# Substitutions in a minibinder against a Knr4/Smi1-like domain-containing protein

The target was a Knr4/Smi1-like domain-containing protein.

Target sequence: MTDMFLEKFRALVPKYLEDEWQEEDGLSPEELDEALSEHQFQIPLVLREFYQALGGCEDLMEAYHYFWDPEELEVDDEGFLMFLEDEEEQFTWGFRVGDLGVPDPIVYRRNNARGQWKSEEGTFSEFVFDMFEWAFNDEED

Starting binder: SNMTKEELIEFKQFLRRQMKAVKQAIRFLKKEGKPGNEEIIEILKELLAFLKEILIKTQRQIYAAQ

In silico complex, binder last:
């Protein structure tokens, strides 16, 4: 059993919300498998554990940027599995499909107007923790 | 009729708001735990699934409009 990320993701609930982590904040493995059942791709371990920890927690999934629900995951025509977007549809974040077998792959961002994917130079877990830290800390000025 | 990219984005944002409201209702009913809530949750899950299908189609239309 590998729980490399699960407890770290669950810990975001008490850290940023006024509540302990509860089972309904995540998706059970069975719920997640059903949600993914029509896709032709497998998802990385880190994304599976992210959904199991937080996939039912709209207060974090939609706190700043919008994490796509498991059913909404899609590969674009440039070979990136898209999982996150900003509110104004300016950027999309994804994994290279060639990296889906890596437990914690590098995140890329697409400028939607330019259509070019560039590395965020961090893994999914690093990117997510940094993003929430930014989103929930007061940014001055 | 063909919606503009801007109209499609606005519709997608509307769908996201409706989906968030449905998700919050499901969470509330699960936490409340009263008898009968399971049937309501099932109906809300069906509604959520329908909204997700529309969202996915809308997203593909936005992509195609680029």

All structures and binding effects described here were predicted by a model, and experiments might show otherwise.

## Round 1: K12A, K52Y and L55I

The binder substitutions K12A, K52Y and L55I were predicted to impair binding severely. On helix 1, K12 had formed salt bridges with target E85 and E89; on helix 2, K52 had paired with target D69 and E71, and L55 had rested against E72. The variant could not be placed reliably, perhaps because it had lost positive charge facing these carboxylates. The starting design remained the incumbent.

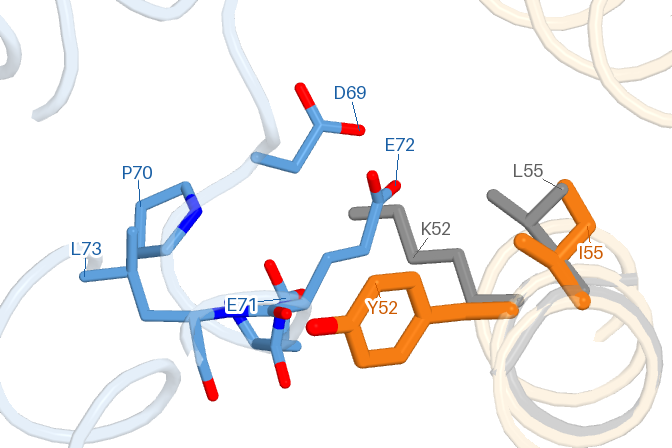
K52Y and L55I laid onto the earlier pose near target D69, E71 and E72, with old side chains gray, new ones orange and target residues blue. Only one of the repeated predictions is pictured each time, with dashes for its possible hydrogen bonds; some don't hold up in repeat predictions, and the text doesn't count them.

## Round 2: K12V, R16E and K20R

Computed binding fell steeply with K12V, R16E and K20R, which were discarded. Binder R16 had lain against target Y66 and shared E85 with K12, while K20 had touched target E58 and E62. No dependable pose emerged, though neutralizing one positive charge and reversing another plausibly disfavored this acidic patch.

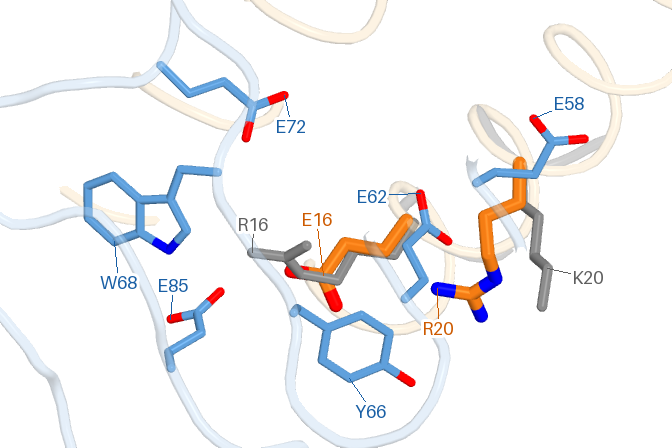
R16E and K20R overlaid on the earlier pose, with target E58, E62, Y66 and E85.

## Round 3: L55I, Q59R and Y63F

Together, L55I, Q59R and Y63F were expected to enhance affinity greatly, and the variant became the incumbent. R59 kept the glutamine's packing against target W68 and added salt bridges to E72 and E74 and a hydrogen bond to the E72 backbone. I55 only grazed target E72, while F63 gave up the tyrosine's hydrogen bond to target D77 for faint contacts around R110 and N112. The arginine seemed the likeliest contributor, although it was not tested alone.

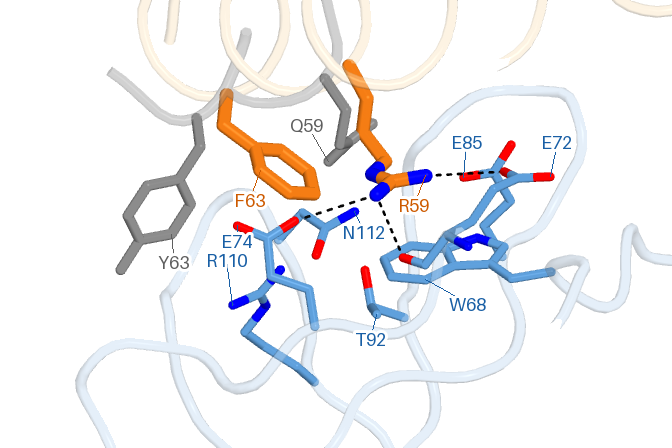
Q59R and Y63F with target W68, E72, E74, R110 and N112.

## Round 4: I9Q

I9Q left computed binding essentially unchanged and was not kept. The isoleucine had packed against target E88 and E89, which the glutamine merely brushed. Target E85 also exchanged binder R16 for R59 as a partner. Close packing at position 9 apparently mattered little.

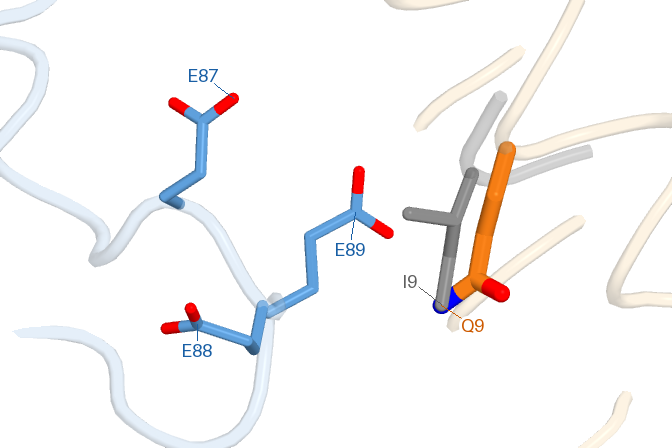
I9Q beside target E87, E88 and E89.

## Round 5: R16W and K45H

With R16W and K45H, the design was far less likely to bind, by the model, and the incumbent stood. The tryptophan lay against target Y66 and E85 but could not reproduce the arginine's salt bridges to E72 and E85. Binder position 45 made no lasting contact in either form, so the change at 16 was the more plausible cause.

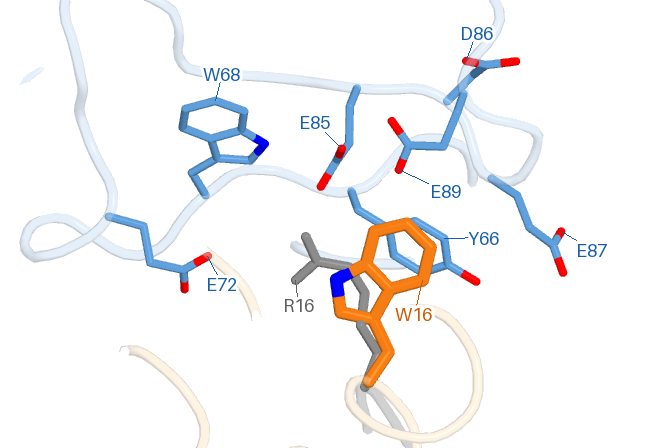
R16W among target Y66, W68, E72 and E85.

## Round 6: Q13K, R59L and I62H

Q13K, R59L and I62H were expected to hurt badly and were dropped. K13 gained a salt bridge to target E88, but L59 lost the arginine's hold on target W68, E72 and E74, and H62 lost the isoleucine's packing against E89. The new ion pair on helix 1 seemingly could not offset the disengagement along helix 2.

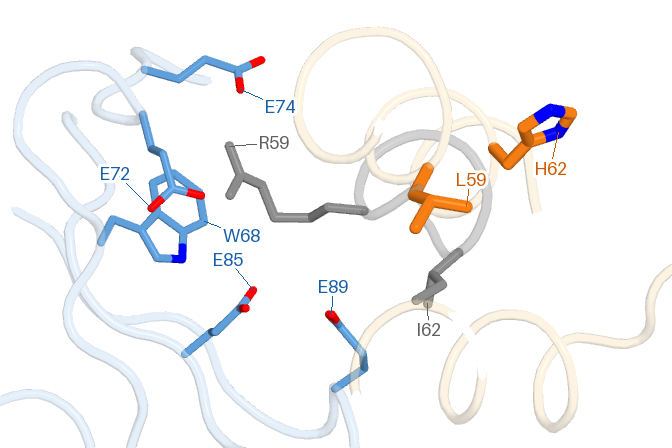
R59L and I62H with target W68, E72, E74 and E89.

## Round 7: K52Y

On its own, K52Y was predicted to improve binding, and it was carried forward. The lysine's salt bridges to target D69 and E71 gave way to a hydrogen bond with D69 and packing across D69, E71 and E72. Elsewhere, binder R59 engaged target E85, and binder Q66 reached N112. Exposed ion pairs compete with water, so a broad ring with a hydroxyl may have suited this site better than a charge.

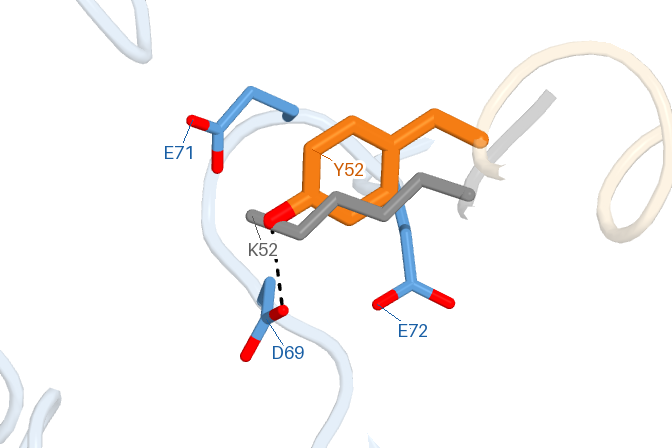
K52Y with target D69, E71 and E72.

## Round 8: Y52K and I56L

Computed binding dropped sharply under Y52K and I56L, and neither was retained. The restored lysine regained its salt bridges to target D69 and E71, and L56 touched target E72 as the isoleucine had. Losing the tyrosine probably explained part of the decline, although leucine's different branching may also have shifted helix 2, which lost packing against target E85, N112 and A113.

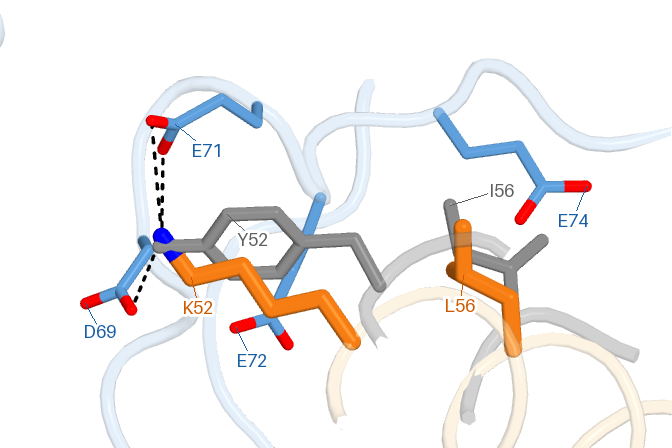
Y52K and I56L near target D69, E71, E72 and E74.

## Round 9: R16Y and F63Q

The pair R16Y and F63Q was expected to reduce affinity greatly and was rejected. Y16 stayed against target Y66 and hydrogen-bonded to E85, but the arginine's salt bridge, by then with E62, disappeared. Q63 scarcely reached target R110 and N112, where the phenylalanine had packed. Either loss could have contributed.

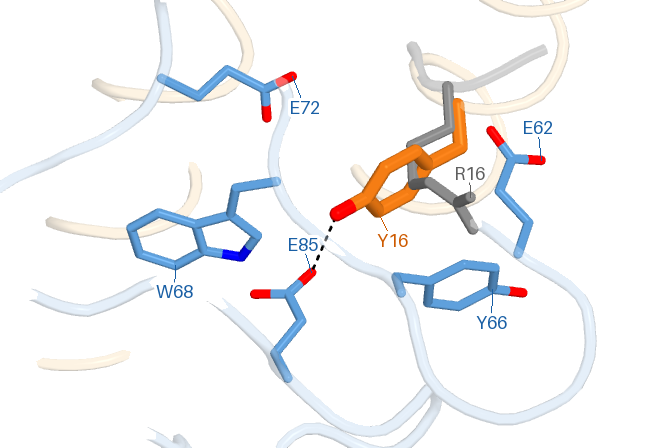
R16Y with target E62, Y66 and E85.

## Round 10: Q13H

Q13H was predicted to make no appreciable difference, so Q13 stayed. Whereas the glutamine had skimmed target E87, the histidine packed against it and hydrogen-bonded to its backbone. The contacts did not explain why this closer fit brought no advantage.

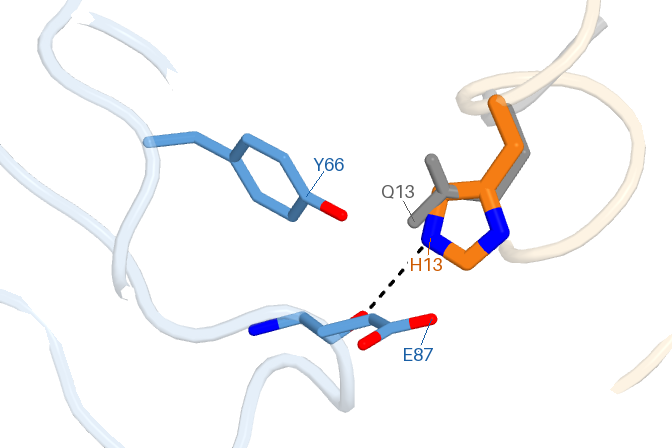
Q13H near target Y66 and E87.

## Round 11: I62R

By the model, I62R made binding much less likely, and the isoleucine was kept. The arginine still packed against target E89 and even added a salt bridge to it. However, binder R59 shifted from target E85 toward E74, and binder F63 lost its packing against R110. The added charge may therefore have disturbed more valuable interactions made by its neighbors.

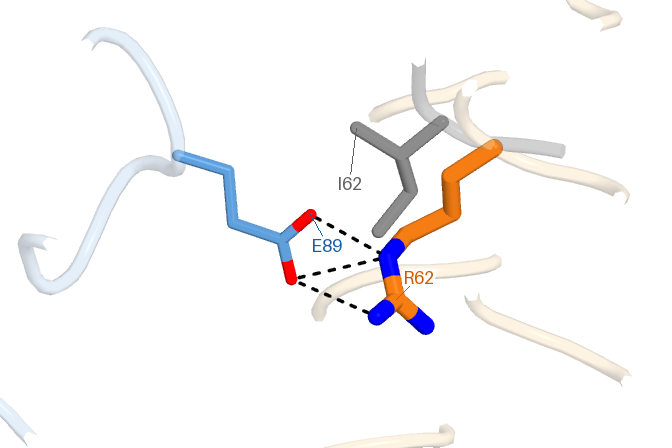
I62R beside target E89.

## Round 12: I9K, R16V and Y52K

I9K, R16V and Y52K were predicted to impair binding heavily, leaving the incumbent in place. K9 touched target E89 as the isoleucine had, without forming an ion pair. V16 kept contact with target Y66 but lost the bridge to E62, and K52 traded the tyrosine's hydrogen bond and broad packing for salt bridges to target D69 and E71. Positions 16 and 52 were the likelier sources of the decline.

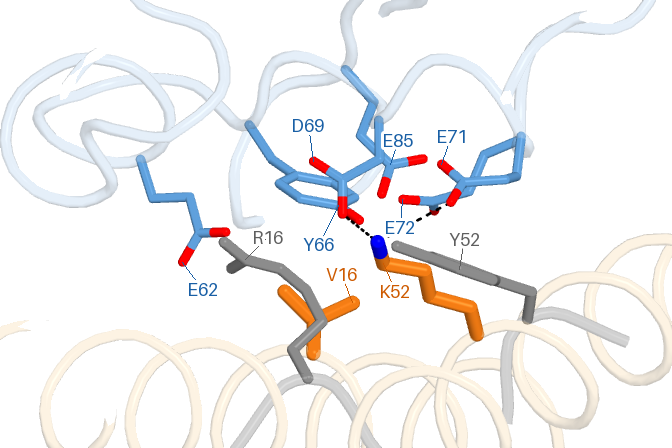
Y52K and R16V with target E62, Y66, D69 and E71.

## Round 13: Q13F, R16P and K20E

Computed binding went far down with Q13F, R16P and K20E, and all were set aside. The model found no trustworthy placement. Proline could have distorted helix 1 while removing the arginine's bridge to target E62, and E20 would have put a negative charge beside target E58. The effect of F13 could not be separated from these.

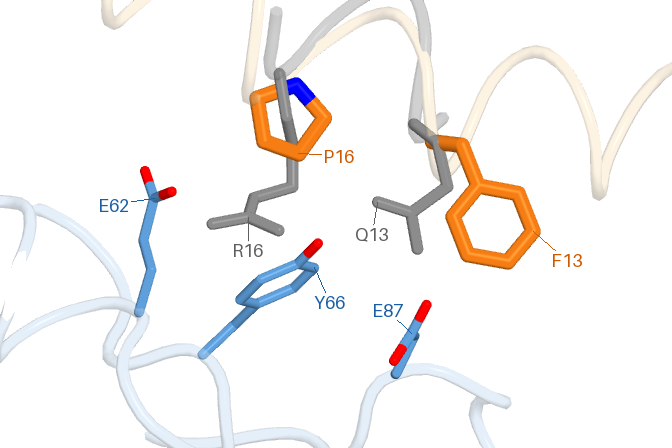
R16P and Q13F superimposed on the earlier pose, with target E62, Y66 and E87.

## Round 14: Q13W and R59E

A large loss of affinity was expected from Q13W and R59E, which were not adopted. In the incumbent, Q13 had hardly met target E87, whereas R59 had lain against W68 and bridged E72 and E85. The variant's pose was uncertain, but a glutamate between those target carboxylates would presumably have been repelled.

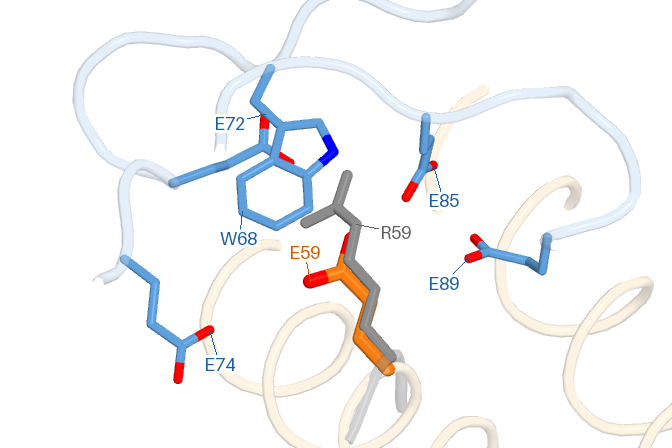
R59E laid onto the earlier pose among target W68, E72, E74 and E85.

## Round 15: K12R, R59V and I62N

The variant carrying K12R, R59V and I62N was far less likely to bind, by the model, and did not replace the incumbent. It too lacked a reliable pose. R12 preserved the charge facing target E85 and E89, but V59 had neither the length nor the charge to bridge E72 and E85, and N62 may have packed less well against E89.

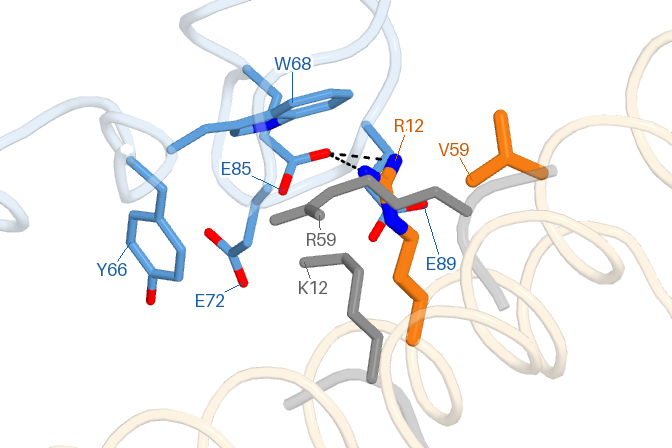
K12R and R59V overlaid on the earlier pose, with target W68, E72, E85 and E89.

## Round 16: Q24H, R27M and I55Y

Q24H, R27M and I55Y were expected to hurt considerably and went no further. H24 gained a hydrogen bond to target E58, and Y55 packed against target E72. M27, however, lost the arginine's salt bridge to target E58 and its contact with E24, while binder Y52 lost its hydrogen bond to D69. Both the missing charge and the extra bulk near Y52 were possible causes.

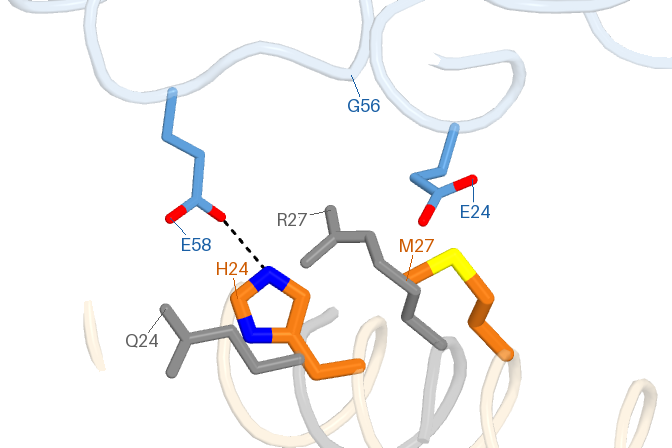
R27M and Q24H with target E24, G56 and E58.

## Round 17: R59K

R59K was predicted to impair binding, and the arginine was retained. The lysine still lay against target W68 and paired with E72, but no longer engaged E85; binder R27 also lost its bridge to target E58. Because charge was conserved, the result suggested that arginine's longer reach and broad guanidinium group mattered for spanning separate carboxylates.

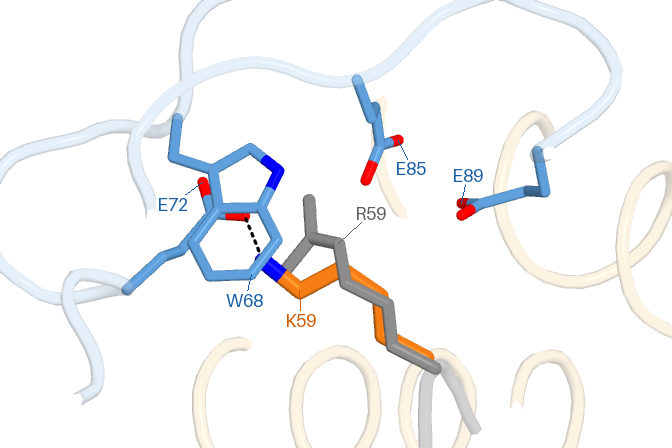
R59K among target W68, E72, E85 and E89.

## Round 18: K20R and Q61E

Computed binding went up with K20R and Q61E, and both entered the incumbent. R20 kept the lysine's packing against target E58 and added salt bridges to D59 and E62. Binder position 61 had no persistent target contact before or after. The new bridges offered the simplest explanation, although an indirect effect of E61 could not be excluded.

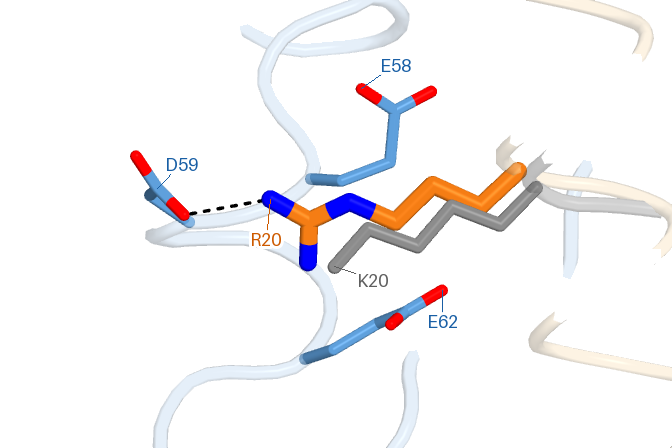
K20R with target E58, D59 and E62.

## Round 19: F63R

F63R was expected neither to help nor to hurt, and the incumbent was unchanged. The phenylalanine's packing against target R110 and N112 was replaced by a salt bridge to E74, with the new positive charge close to that of R110. Attraction, repulsion and lost packing may have roughly cancelled.

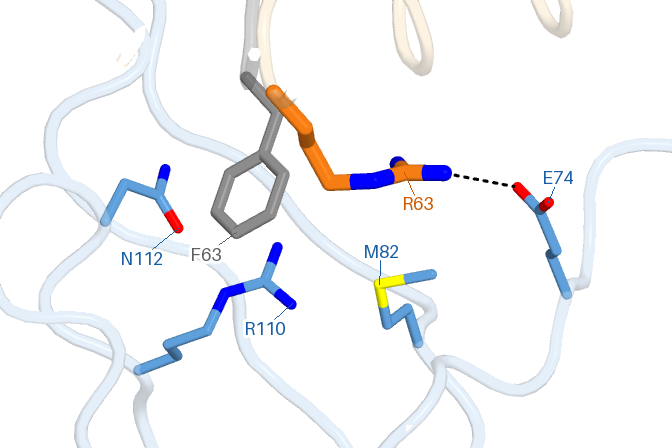
F63R near target E74, M82, R110 and N112.

## The resulting design

The best design overall carried K20R, K52Y, L55I, Q59R, Q61E and Y63F. It was predicted to bind far better than the starting design, through a confidently modelled interface.

Final sequence: SNMTKEELIEFKQFLRRQMRAVKQAIRFLKKEGKPGNEEIIEILKELLAFLYEIIIKTRREIFAAQ

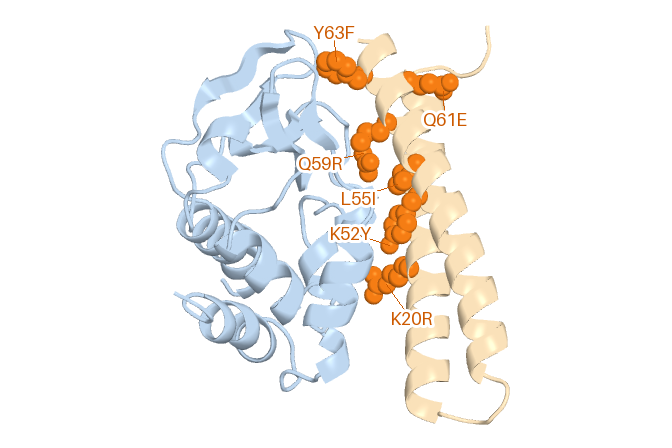
The whole final complex, with the target pale blue, the binder pale orange and the side chains that differ from the start as orange spheres.

## What the target wanted from a binder

The predictions favored a positively charged face on helix 1, matched to the acidic target. Binder K12 paired with target E85 and E89, R16 with E62 and E72 while resting against Y66, and R20 with D59 and E62. Binder K23, R27, K30 and K31 extended that face. Every variant replacing K12, R16 or R27 had much poorer computed binding, though each also carried other substitutions.

On helix 2, the clearest preferences were arginine at 59, spanning target E72 and E85 beside W68, and tyrosine at 52, covering target D69, E71 and E72. Isoleucine was favored over arginine at 62, against target E89. Position 63 accepted phenylalanine or arginine, much as helix 1 tolerated glutamine at 9 and histidine at 13.

The predictions argued against acidic or neutral replacements for the central basic residues, and equally against placing a positive charge opposite every carboxylate. At binder positions 52 and 62, they favored an uncharged side chain that packed against the target over one that formed a salt bridge.